# Shaping an antibody Fv against a Sphingomonas HARE-type domain

The binder covered a helical face of an HTH HARE-type domain-containing protein from Sphingomonas sp. Leaf208. This surface combines hydrophobic side chains with exposed glutamates and is flanked by loops near both ends of the chain.

Target sequence: MLDGCGTDNRNDLLIIAIEALLESGKYTGRDIVSAAVALGFKASHAGAILNANRGGNPARHRWQRGVEGVYYLHPVKMAA

Starting Fv: VH: QVQLQESGAELVRPGASVKLSCKASGYFLFLLFFNWVKQRPGQGLEWIGNILPIVVKINYNQKFKDKATLTVDKSSNTAYIQLSSPTSEDSAVYYCTRSRRSAYYWGQGTTLTVSA VL: DIQLTQSPALMSASPGEKVTMTCSASSSVYRMYWYQQKPRSSPKPWIYLRDGDRSGVPARFSGSGSGTSYSLTISSMEAEDAATYYCQQNDNGLWTFGGGTKLELK

Predicted structure:
Amino acid sequence: MLDGCGTDNRNDLLIIAIEALLESGKYTGRDIVSAAVALGFKASHAGAILNANRGGNPARHRWQRGVEGVYYLHPVKMAA
Amino acid sequence: QVQLQESGAELVRPGASVKLSCKASGYFLFLLFFNWVKQRPGQGLEWIGNILPIVVKINYNQKFKDKATLTVDKSSNTAYIQLSSPTSEDSAVYYCTRSRRSAYYWGQGTTLTVSA
Amino acid sequence: DIQLTQSPALMSASPGEKVTMTCSASSSVYRMYWYQQKPRSSPKPWIYLRDGDRSGVPARFSGSGSGTSYSLTISSMEAEDAATYYCQQNDNGLWTFGGGTKLELK
């Protein structure tokens, strides 16, 4: 299922998968973890990566949890 | 890193189904978000639809729902668009795109000509 | 569905002029992308939301806006900037393009 990714770093694979999901539509944390489990990740690992990269500061975080529990990607950081 | 290789130009008769391809090199196909775009000569860009292989999610622009069918073949790292019952209105350049970190990268385009 | 309206459809500018084109959305969008397209070429990603790191994009180009109103600005027109510019949004993974602004060198 993860064959052909070109990386053995499972944290990176999870981040790539979550970012692709969030580009494609609206997903709750449960939806994201379920998708990661279907790809062969443990639910606890997917939950940890999801939470570790969540937050309101686009310089430090990759995504945020918004209204109704759906996640969204932060915009590309602007250079001054 | 990831390169997109699209099928070559096609000339088809009206009504003859056609399938255009977009092959990804570099080995992240099933993590890629593919979007397909149509551009008629001298016209703007029209979004056709997209596919996300990791969850087999497909979205269509309603204008194209009965015209286009999007698929992927993970074993060949290839995305496809099939156009049913082509007419002259389908003559256009068809682009595939892929996403990475909130940027979209485009193939060179495949020209489809449907003979009058 | 979100509609994007670009204005003007066609404009001209002399070298050195400041150029501003707009993209209005029918409802609030989270992101706006801008593309540059020259004849016989595929569209190139140009501005990803606002002014920022866009490898290969001259510093004279900037983007601004939020909600329903976005603009693309060239601080000083150069001949190579003649092209068609499209705005695009991807809310919920569903794309919309604006109709384009064709920028000609005067």

Numbering is sequential along each chain. Binder residues are labelled heavy or light; all others belong to the target. Structures and effects were computed, not measured, with each outcome drawn from comparing predicted interfaces. Every mutant was built on, and compared with, the best design so far.

## Mutant 1

The first substitutions were heavy L52H + heavy Y104K + light G52Y. Heavy L52 had packed against A20 and L21, heavy Y104 had hydrogen-bonded to E23, and light G52 had no stable contact.

The predicted effect was strongly negative. No reliable binding mode emerged, leaving the cause uncertain, though histidine may suit that hydrophobic spot poorly.

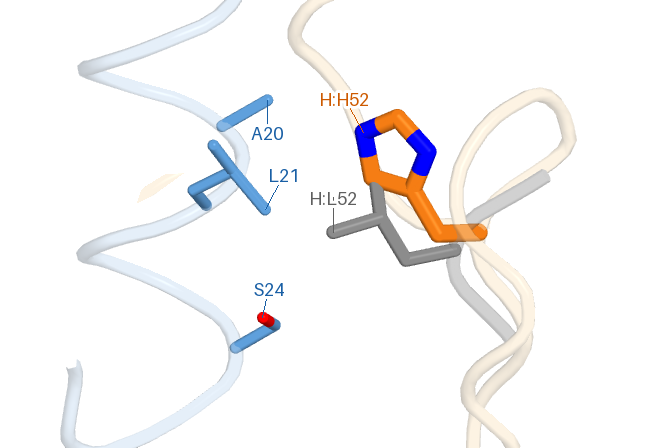
Heavy L52H overlaid on the earlier pose near A20, L21 and S24, with the old side chain gray, the new one orange and target residues blue. Throughout, dashed lines are the polar contacts of just the one model drawn; the text follows the consensus of the predictions, so the two can differ.

## Mutant 2

In heavy F33N + light R31T + light L49I, the phenylalanine had rested on E23 and S24. The arginine had formed a salt bridge with E23 and touched L73, while the leucine lacked a lasting contact.

This mutant ranked far better and became the best design so far. Heavy N33 hydrogen-bonded to the A20 backbone, light T31 met P75, and light I49 remained unengaged. Heavy F28 gained I16, and the heavy R101 backbone bonded to E23 as heavy Y104 let go. Removing two bulky side chains may have allowed a closer fit around E23.

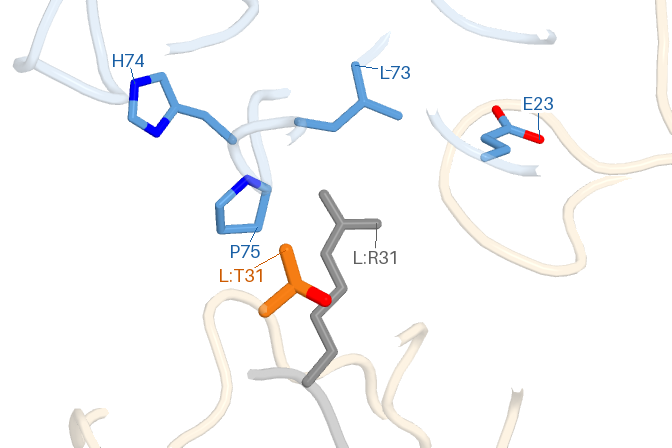
Light R31T with target E23, L73, H74 and P75.

## Mutant 3

Next came heavy K57A + heavy R100D + light N92D. The lysine had grazed S24, G25 and Y27, and the arginine I16 and E23. The asparagine had hydrogen-bonded to the G25 backbone and lain against K26.

The combination was predicted to be highly deleterious, and it could not be placed with confidence. Losing two positive charges and adding two negative ones plausibly clashed with this glutamate-bearing surface.

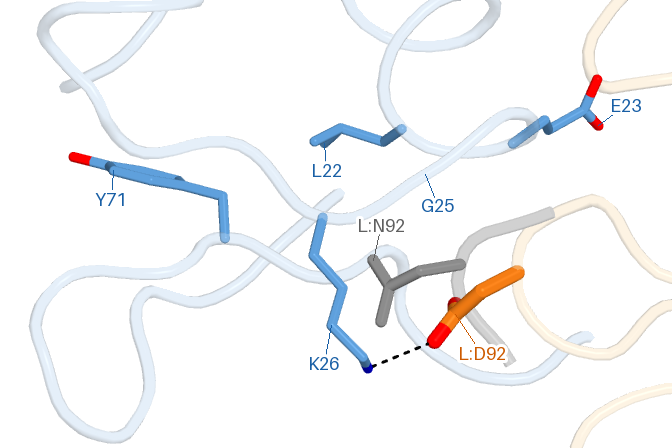
Light N92D with target L22, E23, G25 and K26.

## Mutant 4

Heavy F28M + heavy S99K + light Y33S changed a phenylalanine that packed on I16 and bonded through its backbone to C5, a serine hydrogen-bonded to E23, and a tyrosine without steady contact.

It ranked worse. Heavy M28 touched L13 instead, light S33 stayed clear, and heavy L31 lost A17. Heavy K99 made a salt bridge with E23, which perhaps could not offset the altered hydrophobic packing.

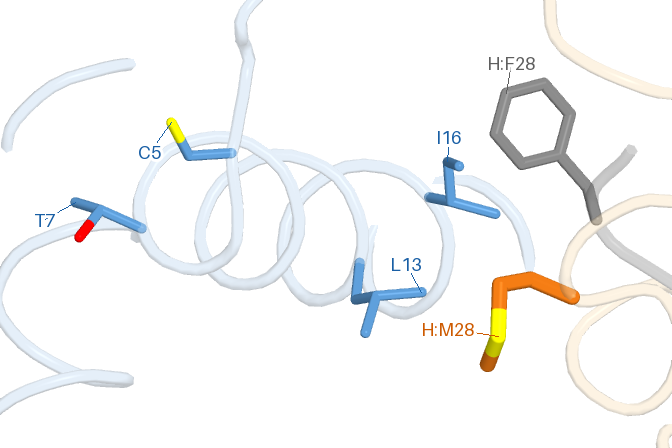
Heavy F28M with target C5, L13 and I16.

## Mutant 5

Before heavy L31Y + S99N + R101K, the leucine had covered C5, L13, I16 and A17, and the serine had bonded to E23. The arginine had paired with E19, hydrogen-bonded to E23 and the H74 backbone, and packed on L73 and V76, although near the positive R62.

The predicted effect was sharply negative. In a shifted pose, heavy Y31 only brushed I16 and E23, and heavy N99 bonded to the E23 backbone. Heavy K101 contacted L73, P75 and V76 but lacked the salt bridge, suggesting that charge alone could not replace arginine's reach and branched head.

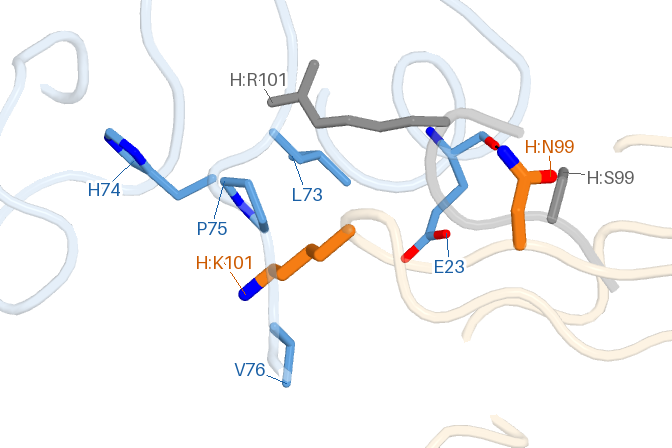
Heavy R101K and S99N with target E23 and L73 to V76.

## Mutant 6

This mutant carried heavy G26N + heavy L31Y + light N92L. The glycine had skimmed G4, the leucine had covered C5, L13, I16 and A17, and the asparagine had bonded to G25 and touched K26.

It ranked better and took over as the best design so far. The pose shifted: heavy N26 reached L2, heavy Y31 met L39, and light L92 packed on G25 and K26 without hydrogen bonds. Heavy Q1 gained D3, and heavy F28 gained L2 and L13, while heavy N33 and L52 lost their contacts around A20. Fuller burial of heavy F28 may have outweighed those losses. Heavy L31Y also appeared in mutant 5, so its own contribution remained unclear.

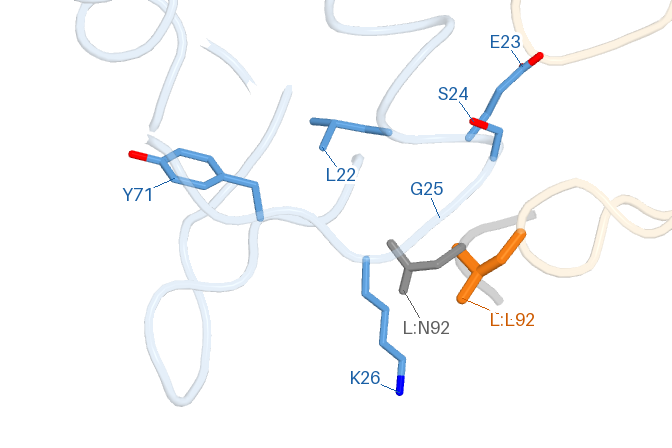
Light N92L with target E23, S24, G25 and K26.

## Mutant 7

With heavy V55I + heavy R98K + light Y33D, the valine had sat against L21 and Y27, the arginine had no steady partner, and the tyrosine had grazed V76.

These changes were predicted to be deleterious. Heavy I55 kept both partners, while heavy K98 and light D33 had none. The pose moved, gaining some contacts but separating heavy L32 from A17 and heavy R100 from I16, which may have loosened the hold on that helix.

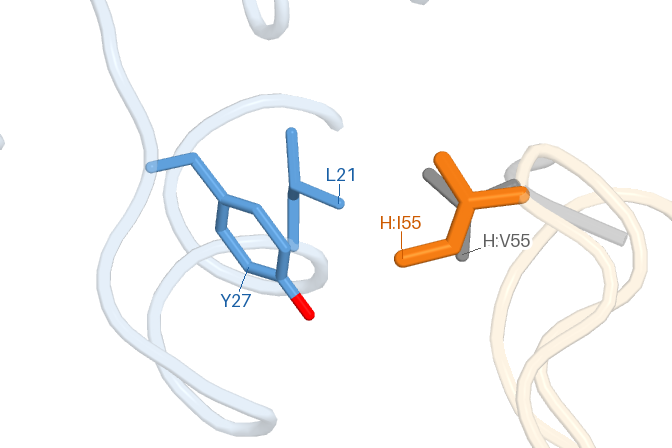
Heavy V55I with target L21 and Y27.

## Mutant 8

Heavy I54S + K57A + R101D replaced an isoleucine packed on A35 and L39, a lysine bonded to the S24 backbone, and the arginine linking E19, E23 and L73 to V76.

The mutant ranked far worse. The binder shifted, heavy S54 kept only L39, heavy A57 brushed Y27, and heavy D101 disengaged. An aspartate would probably be repelled by the glutamates that the arginine had engaged.

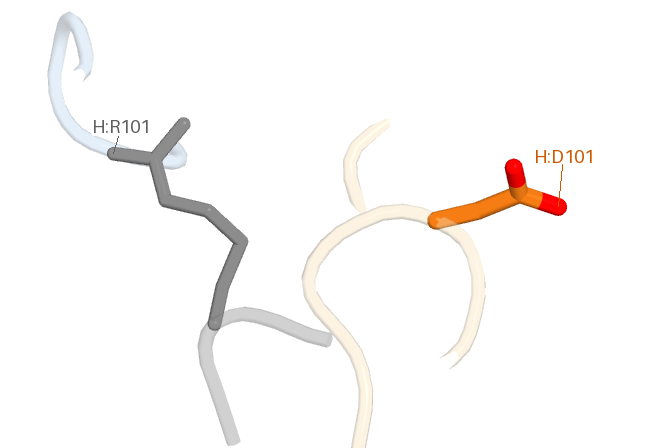
Heavy R101D, with no target residue close enough to be drawn.

## Mutant 9

Heavy N26T + F28D + Y31R all fell in CDR-H1. The asparagine had touched L2 and the tyrosine L39, while the phenylalanine had nestled among L2, L13, I16, A17, L39 and F41.

A large negative effect was predicted. The binder adopted a different pose in which none of the new residues held a contact. Burying aspartate in that hydrophobic cluster would likely be costly.

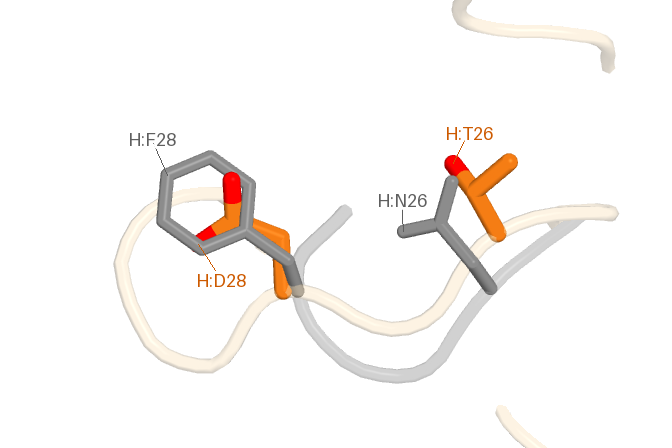
Heavy F28D and N26T, with no target residue close enough to be drawn.

## Mutant 10

In heavy N26Y + heavy L32F + light R50V, the original residues had touched L2, A17 and nothing consistently, respectively.

The result ranked much worse. Heavy Y26 lost contact, heavy F32 moved onto I16, and light V50 met V76. The pose shifted and heavy F28 lost L2 and L13, possibly because the added rings crowded its loop.

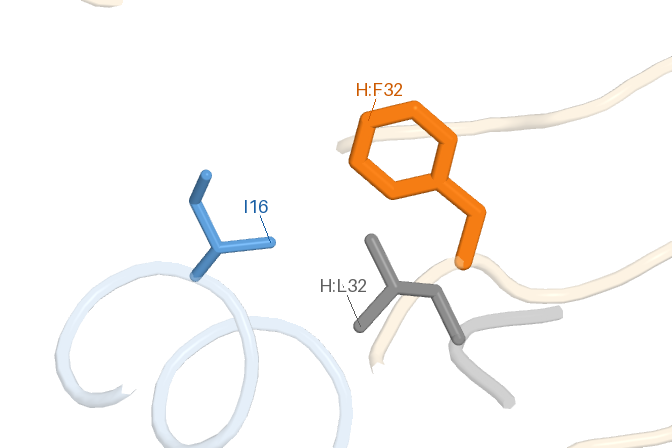
Heavy L32F with target I16.

## Mutant 11

Heavy L32F + heavy R101T + light T31K altered the leucine on A17, the arginine paired with E19, and a threonine lightly touching P75 and V76.

The predicted effect was markedly negative. Amid another shift, heavy F32 again met I16 and heavy F28 again lost L2 and L13. Heavy T101 and light K31 made only glancing contacts. Threonine was presumably unable to reproduce the arginine's long, charged link.

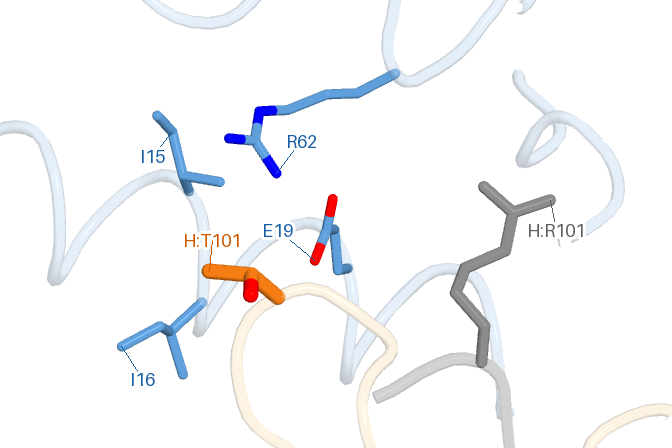
Heavy R101T with target I15, I16, E19 and R62.

## Mutant 12

Heavy L29I + light T31S + light N90T involved little direct contact. The leucine had no steady partner, the threonine had skimmed P75 and V76, and the asparagine had skimmed E23.

The mutant ranked far worse. It docked differently, with all three new residues unengaged. The contacts did not explain so large an effect.

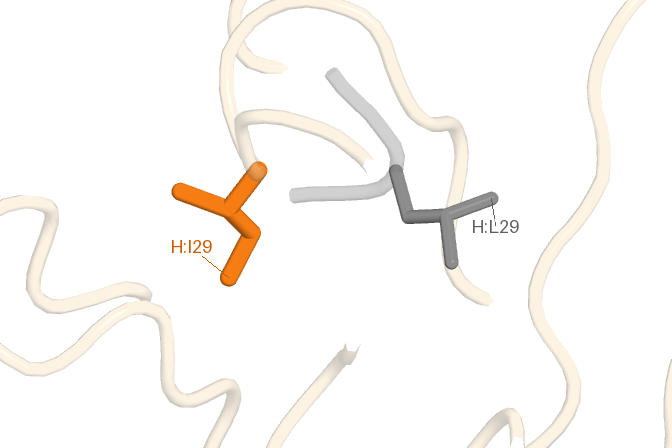
Heavy L29I, with no target residue close enough to be drawn.

## Mutant 13

Ahead of heavy R100Y + light I49F + light N90E, the arginine had packed on I16, the isoleucine on A79, and the asparagine had brushed E23.

This set was predicted to be strongly deleterious. Heavy Y100 retained I16 and light F49 reached V76 and M78, but light E90 sat near E23, a likely repulsion. Heavy R101 also lost L73 and H74 and approached R62.

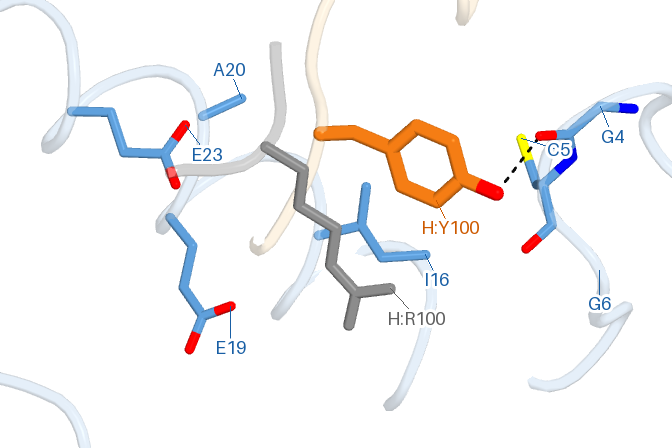
Heavy R100Y with target I16, E19, A20 and E23.

## Mutant 14

Heavy I54T + light Y33A + light R50W exchanged the isoleucine on A35 and L39, the tyrosine grazing V76, and an unengaged arginine.

It ranked much worse. Heavy T54 kept only L39, light A33 lost contact, and light W50 merely brushed V76 and M78. Light Y30 also lost its bond to L73. Like serine earlier, threonine may have been too small and polar to cover A35.

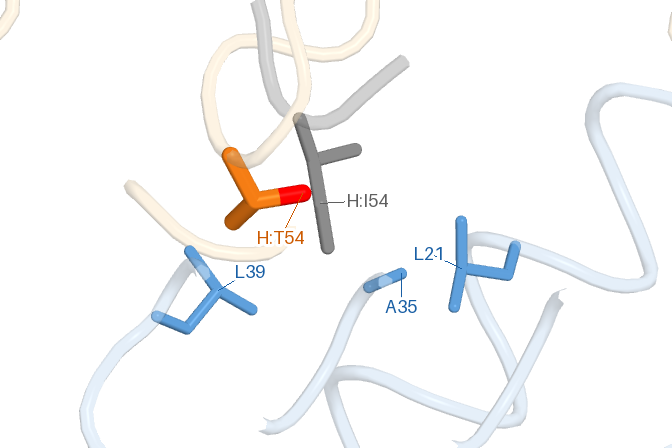
Heavy I54T with target L21, A35 and L39.

## Mutant 15

For heavy Y27F + heavy S99T + light G93S, the tyrosine had grazed A38 and L39. The serine and the glycine's backbone had both hydrogen-bonded to E23.

The predicted effect was large and negative. Heavy F27 touched M1, heavy T99 only skimmed E23, and light S93 bonded to the S24 backbone instead. Both bonds to E23 vanished, suggesting little room for extra bulk there.

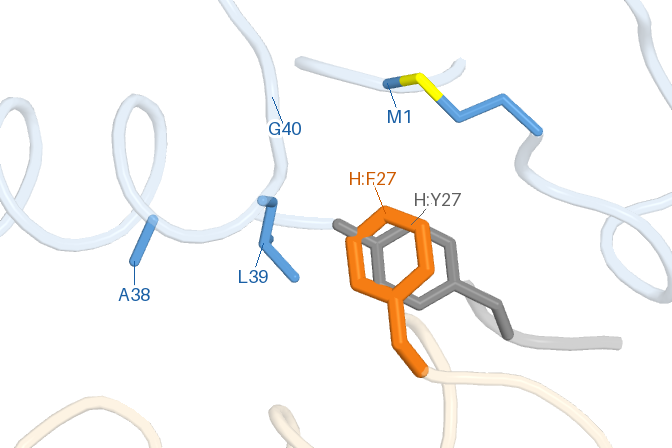
Heavy Y27F with target M1, A38 and L39.

## Mutant 16

Light M32Y + R50E + N90Y changed a methionine brushing M78, an arginine without steady contact, and the asparagine beside E23.

This mutant ranked far worse. Light Y32 packed on M78, light E50 grazed V76, and light Y90 had no partner. Heavy-chain contacts with L2, L13 and I16 were lost, perhaps indirectly through altered seating of the light chain.

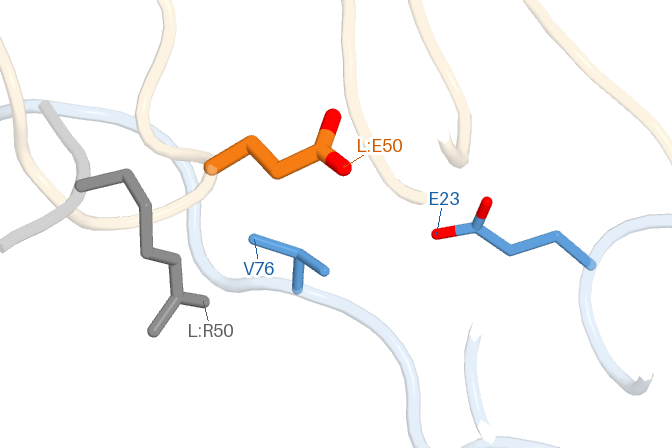
Light R50E with target E23 and V76.

## Mutant 17

In heavy L29M + heavy L32P + light D51V, heavy L29 had been unengaged, heavy L32 had packed on A17, and the aspartate had formed a salt bridge with R62.

The substitutions were predicted to be very deleterious. In a different pose, heavy M29 brushed E23 while heavy P32 and light V51 held no contacts. Proline may have distorted CDR-H1, and valine could not pair with R62.

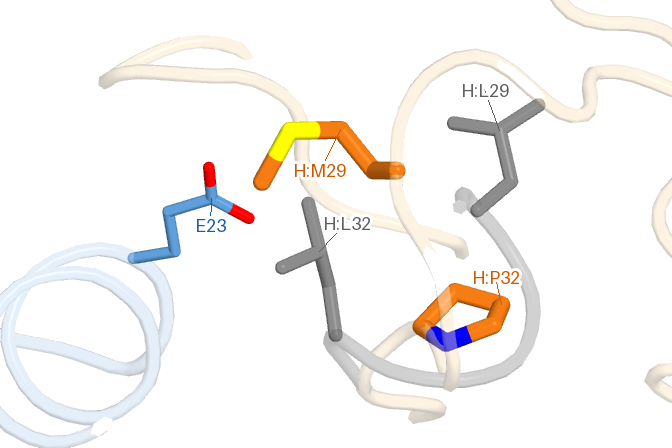
Heavy L29M and L32P with target E23.

## The best design

Mutant 6 was the best overall and ranked far better than the start, with a confidently predicted interface. It carried heavy G26N + L31Y + F33N and light R31T + L49I + N92L.

Final Fv: VH: QVQLQESGAELVRPGASVKLSCKASNYFLFYLNFNWVKQRPGQGLEWIGNILPIVVKINYNQKFKDKATLTVDKSSNTAYIQLSSPTSEDSAVYYCTRSRRSAYYWGQGTTLTVSA VL: DIQLTQSPALMSASPGEKVTMTCSASSSVYTMYWYQQKPRSSPKPWIYIRDGDRSGVPARFSGSGSGTSYSLTISSMEAEDAATYYCQQNDLGLWTFGGGTKLELK

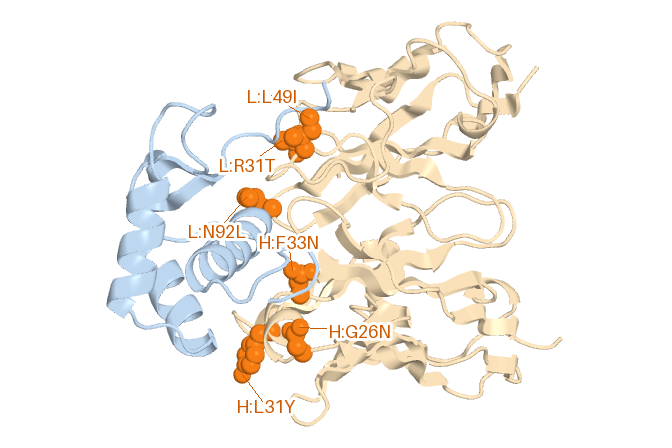
The final complex, with the target pale blue, the binder pale orange and the side chains that differ from the start as orange spheres.

## What this target wants

Substitutions always came in groups, so individual preferences are inferences.

The predictions favored an aromatic anchor at heavy F28, set among L2, L13, I16, A17, L39 and F41. Heavy Y31 added packing on L39, and aliphatic side chains at heavy L32, I54 and V55 covered A17, A35 and L21.

On the polar side, they favored arginine at heavy 101 to pair with E19 and reach the H74 backbone, with small residues at heavy S99 and light G93 bonding to E23. Heavy K57 held the S24 backbone and light D51 paired with R62. Light Y30 and I49 lined the C-terminal stretch, while light L92 covered G25 and K26.

The predictions disfavored new acids near E19 and E23, charge in the hydrophobic cluster, small polar residues at heavy 54, and phenylalanine or proline at heavy 32. Mutants changing heavy L29 or light Y33, R50 or N90 also consistently ranked worse, so having few target contacts did not mark a position as safe to change.